Researcher: Which surface of the bacterial endoribonuclease YbeY does this antibody Fv cover?

The target sequence is: MNSETFTITNKTKGALPSVPFAKIKDIAMGKGYSLSLVFIGERRSKKLNGSYRNKNKSTNVLSFTLDKKNGEIFITPAVVKKQTKKFGRNFQNLVAFLFIHGLMHLKGMDHGSTMERAEQKLRKQFGI

The starting design is: VH: QVQLVQSGAEVKKPGSSVKVSCKASGGNFIFSSISWVRQAPGQGLEYLGYILLLLDKTRYNQKFKGRVTITADKSTSTAYMELSSLRSEDTAVYYCARGELYSGYFDYAAYWGQGTMVTVSS VL: DVVMTQSPLSLPVTLGQPASISCRSSQSLQFNETDSLLYWFQQRPGQSPRRLIYKASNLDSGVPDRFSGSGSGTDFTLKISRVEAEDVGVYYCMQSTSGPFTFGQGTKLEIK

A model of the two together, with the target as the first chain:
């Protein structure tokens, strides 16, 4: 789903999960927030993750803040698939879970009770 | 240790184009933002736009949309700004400025090049 | 566009005395509870700009601690506790909350 303020790009060979990304993004960030969601492979994830305190490994989700109303979220399906048992969630649900987590970071929230409550409220609204 | 070296001064006629280069040394070029800012004689600073190397993403000041193109060559650690359809009011010093990516946050304009004077006259 | 307004535009100061420069934005620059996306630059005569302060109050490496920044929301201040001869130049604030990024008009600091 692409719009003026939301784009999804799949740079992997796998199919995108059936998640209402656009609705979740608009409720969490507002329709005026410009978000790019990109699905990437593990090599690209490792490269992007290196910008986070020299961590040279791939990870499930990364968020980059460009300015107050622009951000990018990268999700690595291969890593997410390896983590389904750890999180107790199927692939589609875990992608949605991680996407919501990434949105909270773009809002400038730090880990803590306020972020947890905001995440839980949004997840409940979408059955995540 | 980060340095930005720009191409030399240019004198151009109205209607032509100019392309200014900005070669970065030191640090992590791929983890940078490269901004372009101009300063007309005796005037303040005006943002033209930027490129985010890691994300291959450009943003332009809409005032210049259609006339400004910002690109980069990662293999030579060089960014470029091209301004087309030049007018006399485009006479200015053009600066590149570099910020760094840290913890998922792009920073801007921490280090500046020496500037490139572009004079547009008939 | 976010309008950045500086005052004063001209600031004559006696050596050794404090200086204060104000910057006001037409929109809040607050990114989160603690961070404002406001920057301060110094441009000495004949030189390129140099960044002094990022995120309103954080001193860049190599910048003397007589410089400080404060403020949040829409109102920001750059202070020099004791002006030195090398501080002569033009000072600019800049916002990075939304495109295009915009500068204030500049404040010219001169020694009396």
């Amino acid at each position: 789903m692409n719009s003026e303020t939301f784009t999804i790009t799949n740079k992997t060979k796998g199919a995108l999960p059936s998640v209402p990304f656009a609705k979740i993004k608009d409720i969490a960030m507002g329709k005026g927030y410009s978000l790019s969601l990109v699905f990437i492979g593990e090599r690209r994830s490792k490269k992007l993750n290196g910008s986070y305190r020299n961590k040279n490994k791939s990870t499930n989700v990364l968020s980059f803040t460009l300015d107050k109303k622009n951000g990018e979220i990268f999700i690595t399906p291969a890593v997410v698939k390896k983590q389904t048992k750890k999180f107790g969630r199927n692939f589609q649900n875990l992608v949605a879970f991680l996407f919501i987590h990434g949105l909270m970071h773009l809002k400038g929230m730090d880990h803590g009770s306020t972020m947890e409550r905001a995440e839980q409220k949004l997840r409940k609204q979408f059955g995540i | 240790q980060v340095q930005l070296v720009q191409s030399g001064a240019e004198v151009k006629k109205p209607g032509s184009s100019v392309k200014v280069s900005c070669k970065a040394s030191g640090g992590n070029f791929i983890f940078s933002s490269i901004s372009w800012v101009r300063q007309a004689p005796g005037q303040g600073l005006e943002y033209l736009g930027y490129i985010l190397l890691l994300l291959d993403k450009t943003r332009y000041n809409q005032k210049f949309k259609g006339r400004v193109t910002i690109t980069a060559d990662k293999s030579t650690s060089t960014a470029y700004m091209e301004l087309s359809s030049l007018r006399s009011e485009d006479t200015a010093v053009y600066y590149c400025a570099r910020g760094e990516l840290y913890s998922g946050y792009f920073d801007y304009a921490a280090y500046w090049g020496q500037g490139t004077m572009v004079t547009v006259s008939s | 566009d976010v309008v950045m307004t500086q005052s004063p535009l001209s600031l004559p100061v006696t050596l050794g005395q404090p200086a204060s420069i104000s910057c006001r934005s037409s929109q809040s620059l607050q990114f989160n509870e603690t961070d404002s996306l406001l920057y301060w630059f110094q441009q000495r005569p004949g030189q390129s700009p140099r960044r002094l302060i990022y995120k309103a109050s954080n001193l860049d490496s190599g910048v003397p601690d007589r410089f400080s920044g404060s403020g949040s929301g829409t109102d920001f201040t750059l202070k020099i506790s004791r002006v030195e001869a090398e501080d002569v130049g033009v000072y600019y604030c800049m916002q990075s909350t939304s495109g295009p990024f915009t500068f204030g008009q500049g404040t010219k600091l001169e020694i009396k």

Modeller: It covers several strands, an adjoining loop and parts of nearby helices, where hydrophobic side chains lie among charged ones. Structures and outcomes here are computed rather than measured, with binding changes reflecting how a prediction model rates each interface. Binder residues carry HC or LC for heavy or light chain, and numbering is sequential along each chain.

Researcher: In CDR-L3, LC T97 rests against target K68, and their backbones share a hydrogen bond. What does LC T97K do?

Modeller: It ranks worse than the start, which remains the current lead. No reliable bound structure emerges, but placing a lysine beside target K68 plausibly causes charge repulsion.

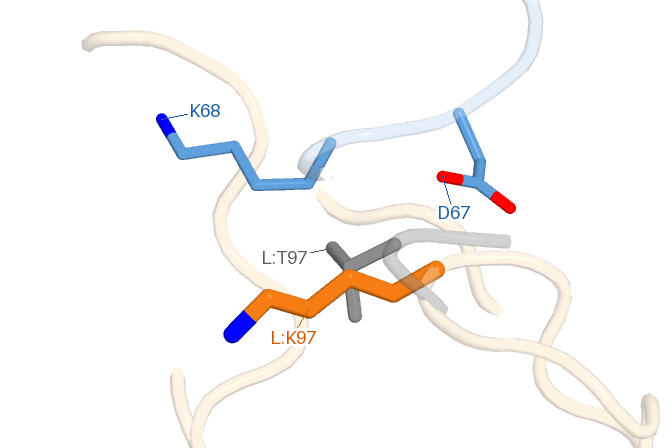
LC T97K is shown near target D67 and K68, with the old side chain gray, the new one orange and target residues blue. Only one of the repeated predictions is pictured each time, with dashes for its possible hydrogen bonds; the description keeps to bonds found in a majority of the models.

Researcher: LC Q30, in CDR-L1, hydrogen-bonds to target K68 through its backbone. How about LC Q30Y?

Modeller: Computed binding goes down, and the binder's placement becomes uncertain. Tyrosine offers the same backbone groups, so its ring may instead disturb how the loop sits.

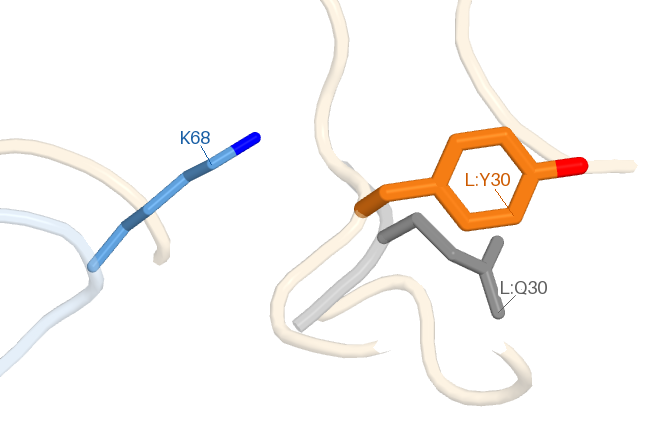
LC Q30Y is shown beside target K68.

Researcher: HC S103, in CDR-H3, only grazes target Y52 and R53. What happens with HC S103N?

Modeller: This design ranks better and becomes the current lead. The asparagine lies against target Y52 and hydrogen-bonds to the backbone of target R53, probably because its amide reaches farther than serine's hydroxyl. HC Y102 also gains contact with target R53, and HC F31 with target G50.

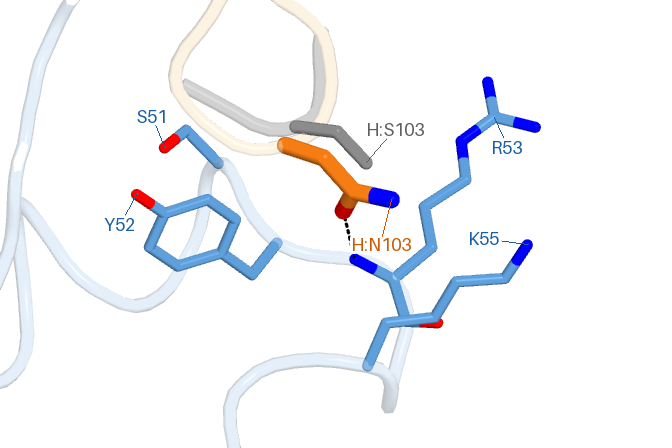
HC S103N is shown with target S51, Y52, R53 and K55.

Researcher: Next door, HC G104 makes a backbone-to-backbone hydrogen bond with target T65. And HC G104A?

Modeller: The modelled interaction gets weaker, with no dependable binding geometry. The loop may need glycine's backbone freedom to meet the target strand comfortably.

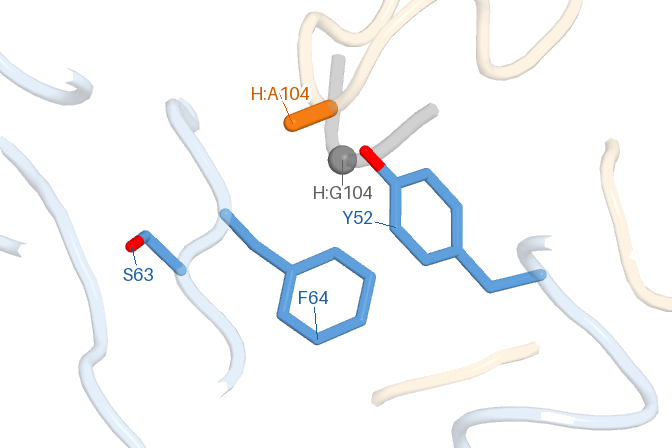
HC G104A is shown with target Y52, S63 and F64.

Researcher: What about LC T97V, replacing the threonine that touches target K68 and bonds to its backbone?

Modeller: The ranking is about level, so the current lead keeps threonine. Valine preserves both contacts, suggesting that the hydroxyl is dispensable. Nearby, a backbone hydrogen bond to target K68 passes from LC Q30 to LC F31.

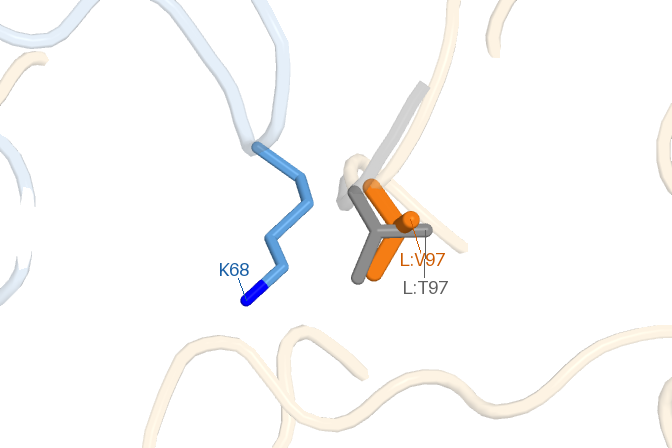
LC T97V is shown beside target K68.

Researcher: LC F101, in CDR-L3, just brushes target D67. How does LC F101I fare?

Modeller: Computed binding hardly moves, and the substitution is not kept. Isoleucine has no consistent target contact, while other contacts come and go across the interface. The ring probably contributes little directly.

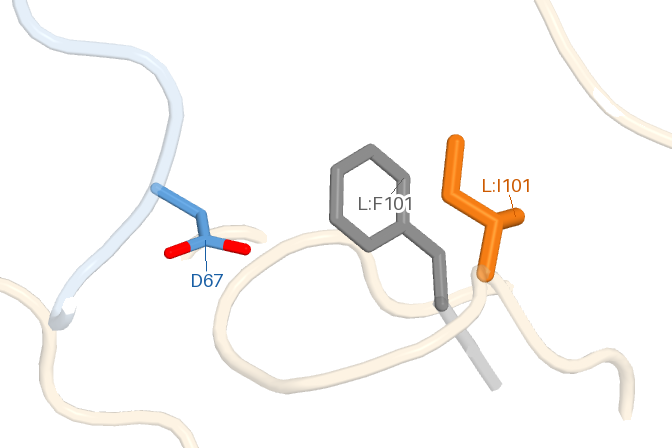
LC F101I is shown near target D67.

Researcher: HC Y102 leans on target R53, while HC N103 touches target Y52 and bonds to the target R53 backbone. What comes of HC Y102A/N103H?

Modeller: The pair ranks worse, and the complex is poorly defined. Losing the tyrosine ring or exchanging the amide for imidazole could each be responsible.

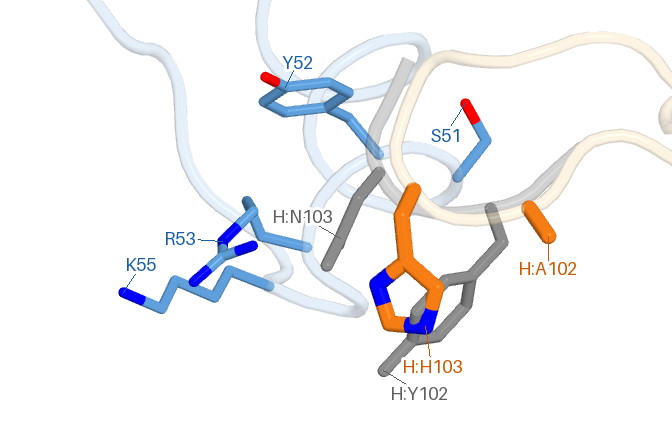
HC Y102A/N103H is shown with target S51, Y52, R53 and K55.

Researcher: And HC G104Q, at the glycine whose backbone pairs with target T65?

Modeller: Computed binding drops sharply. There is no trustworthy structure to inspect, but glutamine would both restrict the backbone and put a long polar group near target Y52 and F64.

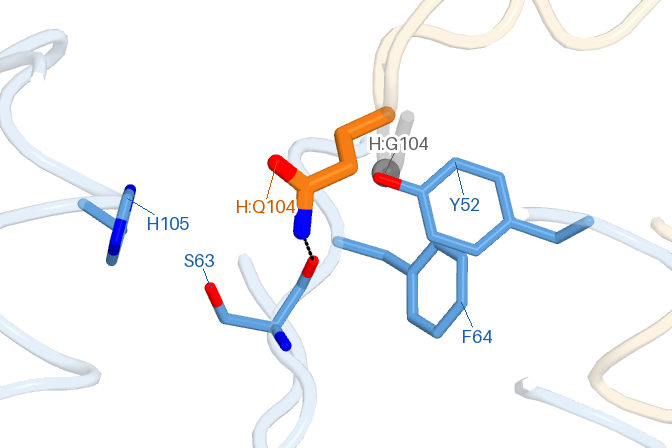
HC G104Q is shown with target Y52, S63, F64 and H105.

Researcher: HC L54, in CDR-H2, sits against target L48 and F64, with a backbone hydrogen bond to target R44. HC N103 meets target Y52 and R53. What does HC L54E/N103Y do?

Modeller: It ranks far worse and yields no convincing complex. A carboxylate against hydrophobic residues is a likely cost, though tyrosine may also fit poorly where the asparagine sits. The two effects cannot be separated.

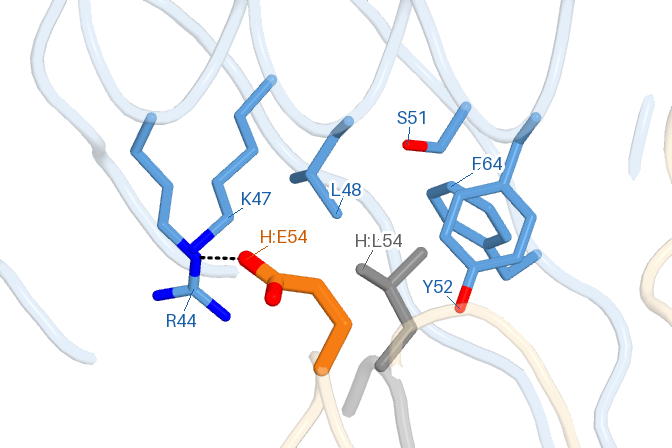
HC L54E is shown with target R44, K47, L48, S51, Y52 and F64.

Researcher: In CDR-H1, HC F31 lies over target G50 and S51. How about HC F31I?

Modeller: The modelled interaction gets stronger, making this the current lead. Isoleucine only skims target S51 and Y52, but CDR-H3 contacts shift. HC L101 moves from target S51 to Y52, and the HC G104 backbone bonds to that tyrosine. Meanwhile, HC Y102 and HC N103 lose their packing against target R53 and Y52, respectively. The smaller side chain may let the neighbouring loop settle more favorably.

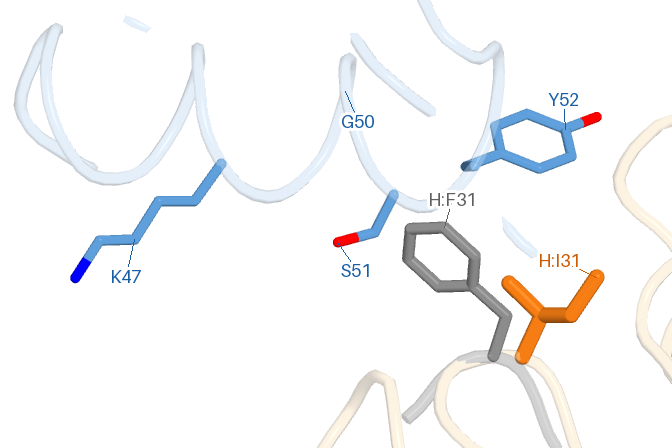
HC F31I is shown with target K47, G50, S51 and Y52.

Researcher: HC Y105, in CDR-H3, presses against target T65. What follows from HC Y105M?

Modeller: Computed binding goes up, and the substitution joins the current lead. Methionine keeps that contact, while LC F31 gains one with target K107. A flexible side chain may fit this space more easily than a rigid ring.

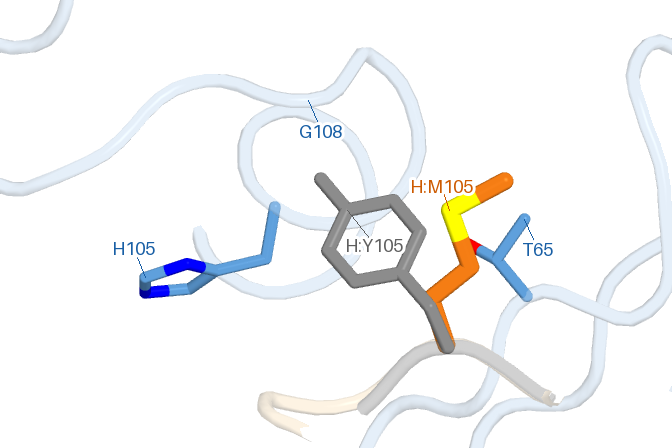
HC Y105M is shown with target T65, H105 and G108.

Researcher: The HC G104 backbone now bonds to both target Y52 and T65. What about HC G104L?

Modeller: That design ranks worse. Leucine retains both bonds and adds contacts with target Y52 and F64, so the contacts do not explain the result. Backbone strain is a possibility that would also fit alanine and glutamine.

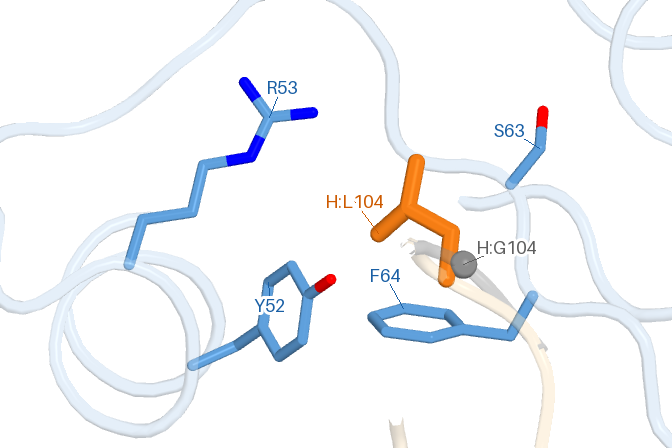
HC G104L is shown with target Y52, R53, S63 and F64.

Researcher: HC L55, in CDR-H2, nestles against target F64, E72 and F74. How does HC L55S compare?

Modeller: The modelled interaction becomes much weaker, and the binder cannot be placed reliably. Serine is probably too small and polar to cover the two aromatic rings as leucine does.

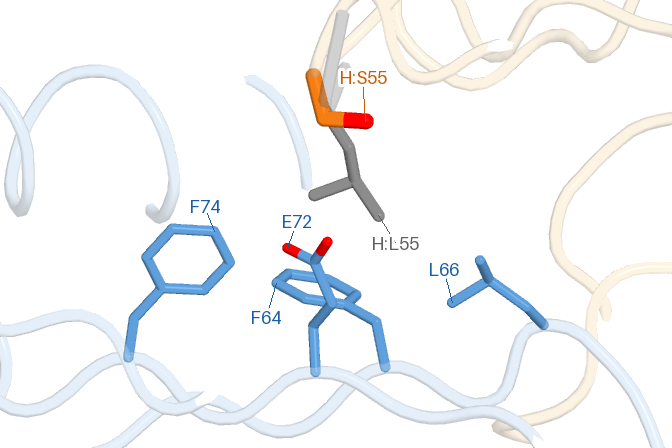
HC L55S is overlaid on the earlier design's pose, with target F64, L66, E72 and F74.

Researcher: HC N103 now has a backbone hydrogen bond to target Y52, and LC F31, in CDR-L1, spans target T65, K68, K107 and G108. What happens with HC N103W/LC F31N?

Modeller: Computed binding falls steeply, leaving the bound arrangement unclear. Asparagine probably cannot replace the broad contact of the phenylalanine ring, and tryptophan may crowd CDR-H3. Neither can be blamed individually.

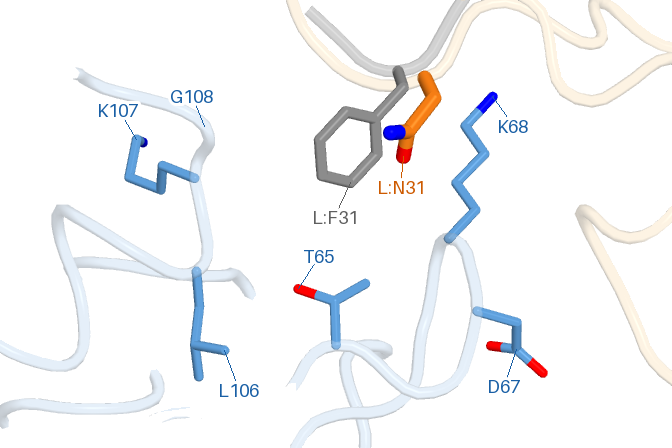
LC F31N is shown with target T65, D67, K68, L106, K107 and G108.

Researcher: In CDR-L3, LC S96 lightly contacts target D67 and K68, and LC G99 grazes target D67. And LC S96W/G99L?

Modeller: The pair ranks better and is carried into the current lead. Both new side chains still make only glancing contact. However, HC R59 trades its hydrogen bond to target N70 for a salt bridge with target D67, and LC L37 now meets target K68. The added bulk may reposition its neighbours, though neither substitution can be credited alone.

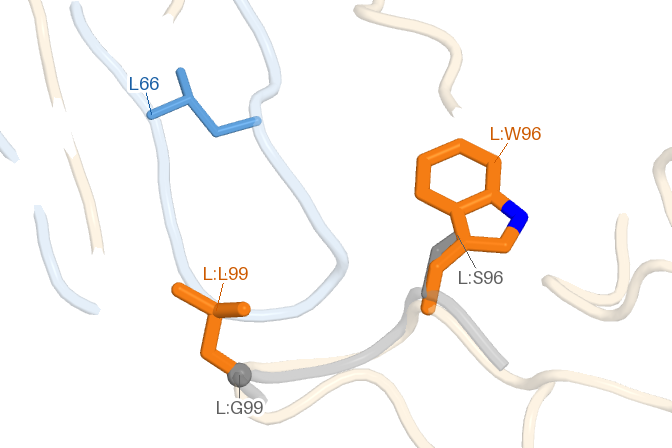
LC S96W/G99L is shown near target L66.

Researcher: HC L52, in CDR-H2, rests on target L66. What does HC L52G do?

Modeller: Computed binding goes down. Glycine scarcely reaches target L66, and although HC Y50 picks up that contact, HC L55 loses target F64 and HC K57 loses its salt bridge to target E72. The leucine likely supports the loop as well as covering the target.

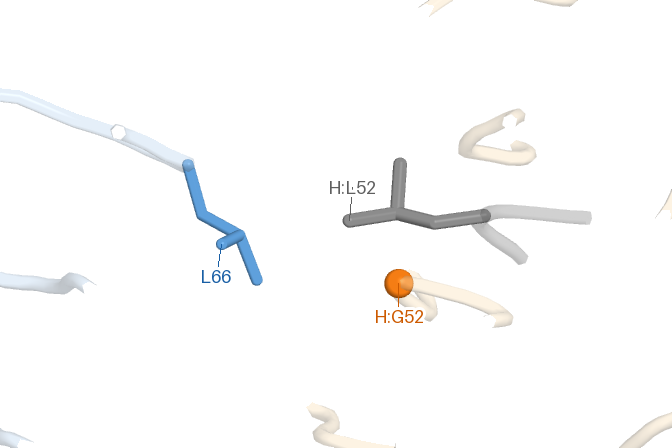
HC L52G is shown beside target L66.

Researcher: LC L59, in CDR-L2, has no lasting target contact, while LC T97 still touches target K68 and bonds to its backbone. How does LC L59R/T97S fare?

Modeller: The modelled interaction is essentially unchanged, so the current lead stays. The arginine makes no regular target contact either, serine keeps both interactions with target K68, and HC F106 gains contact with target L66. As with valine, a small neutral residue seems sufficient at LC position 97.

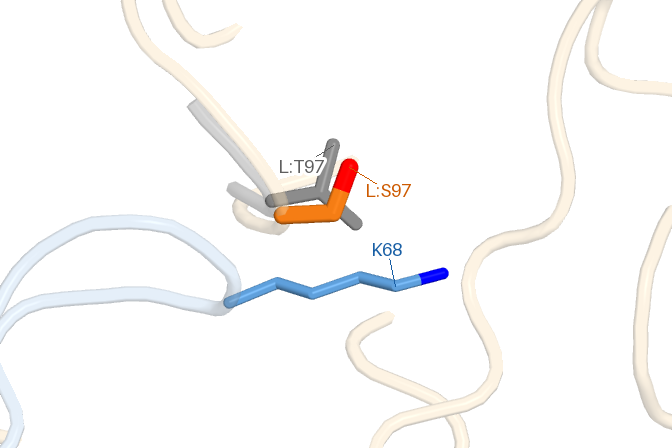
LC T97S is shown beside target K68.

Researcher: Which design ranks best overall?

Modeller: The one carrying HC F31I/S103N/Y105M and LC S96W/G99L. It ranks far better than the start, and its interface is predicted with confidence.

Its sequence is: VH: QVQLVQSGAEVKKPGSSVKVSCKASGGNFIISSISWVRQAPGQGLEYLGYILLLLDKTRYNQKFKGRVTITADKSTSTAYMELSSLRSEDTAVYYCARGELYNGMFDYAAYWGQGTMVTVSS VL: DVVMTQSPLSLPVTLGQPASISCRSSQSLQFNETDSLLYWFQQRPGQSPRRLIYKASNLDSGVPDRFSGSGSGTDFTLKISRVEAEDVGVYYCMQWTSLPFTFGQGTKLEIK

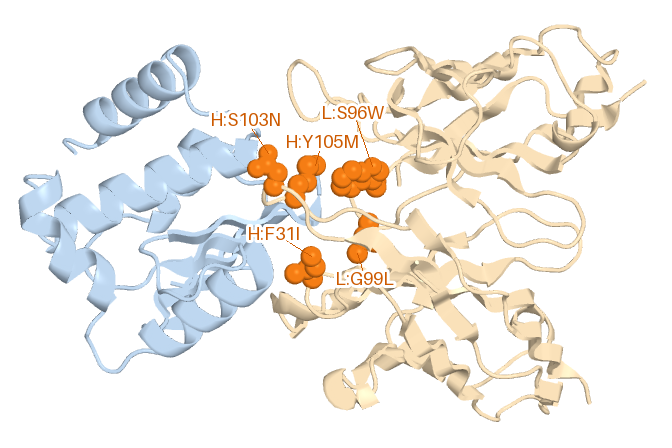
The whole final complex is shown with the target pale blue, the binder pale orange and side chains that differ from the start as orange spheres.

Researcher: What does this target want from a binder?

Modeller: The predictions favor hydrophobic cover over target L48, F64, L66 and F74, supplied by HC L52, L54 and L55. Beside it, HC K57 and R59 offer positive charges to target E72 and D67. In CDR-H3, they favor glycine at HC 104 for backbone pairing with target T65, asparagine over serine at HC 103, and methionine over tyrosine at HC 105. Nearby, isoleucine suits HC 31 better than phenylalanine.

Around target K68, the favored design keeps the aromatic LC F31 and a small neutral residue at LC 97, with tryptophan and leucine together at LC 96 and 99. The predictions argue against replacing HC G104, shrinking HC L52 or L55, and placing lysine at LC 97 or tyrosine at LC 30. Charge at HC 54, aromatic rings at HC 103 and a small polar residue at LC 31 also look unfavorable, though that evidence comes only from paired substitutions.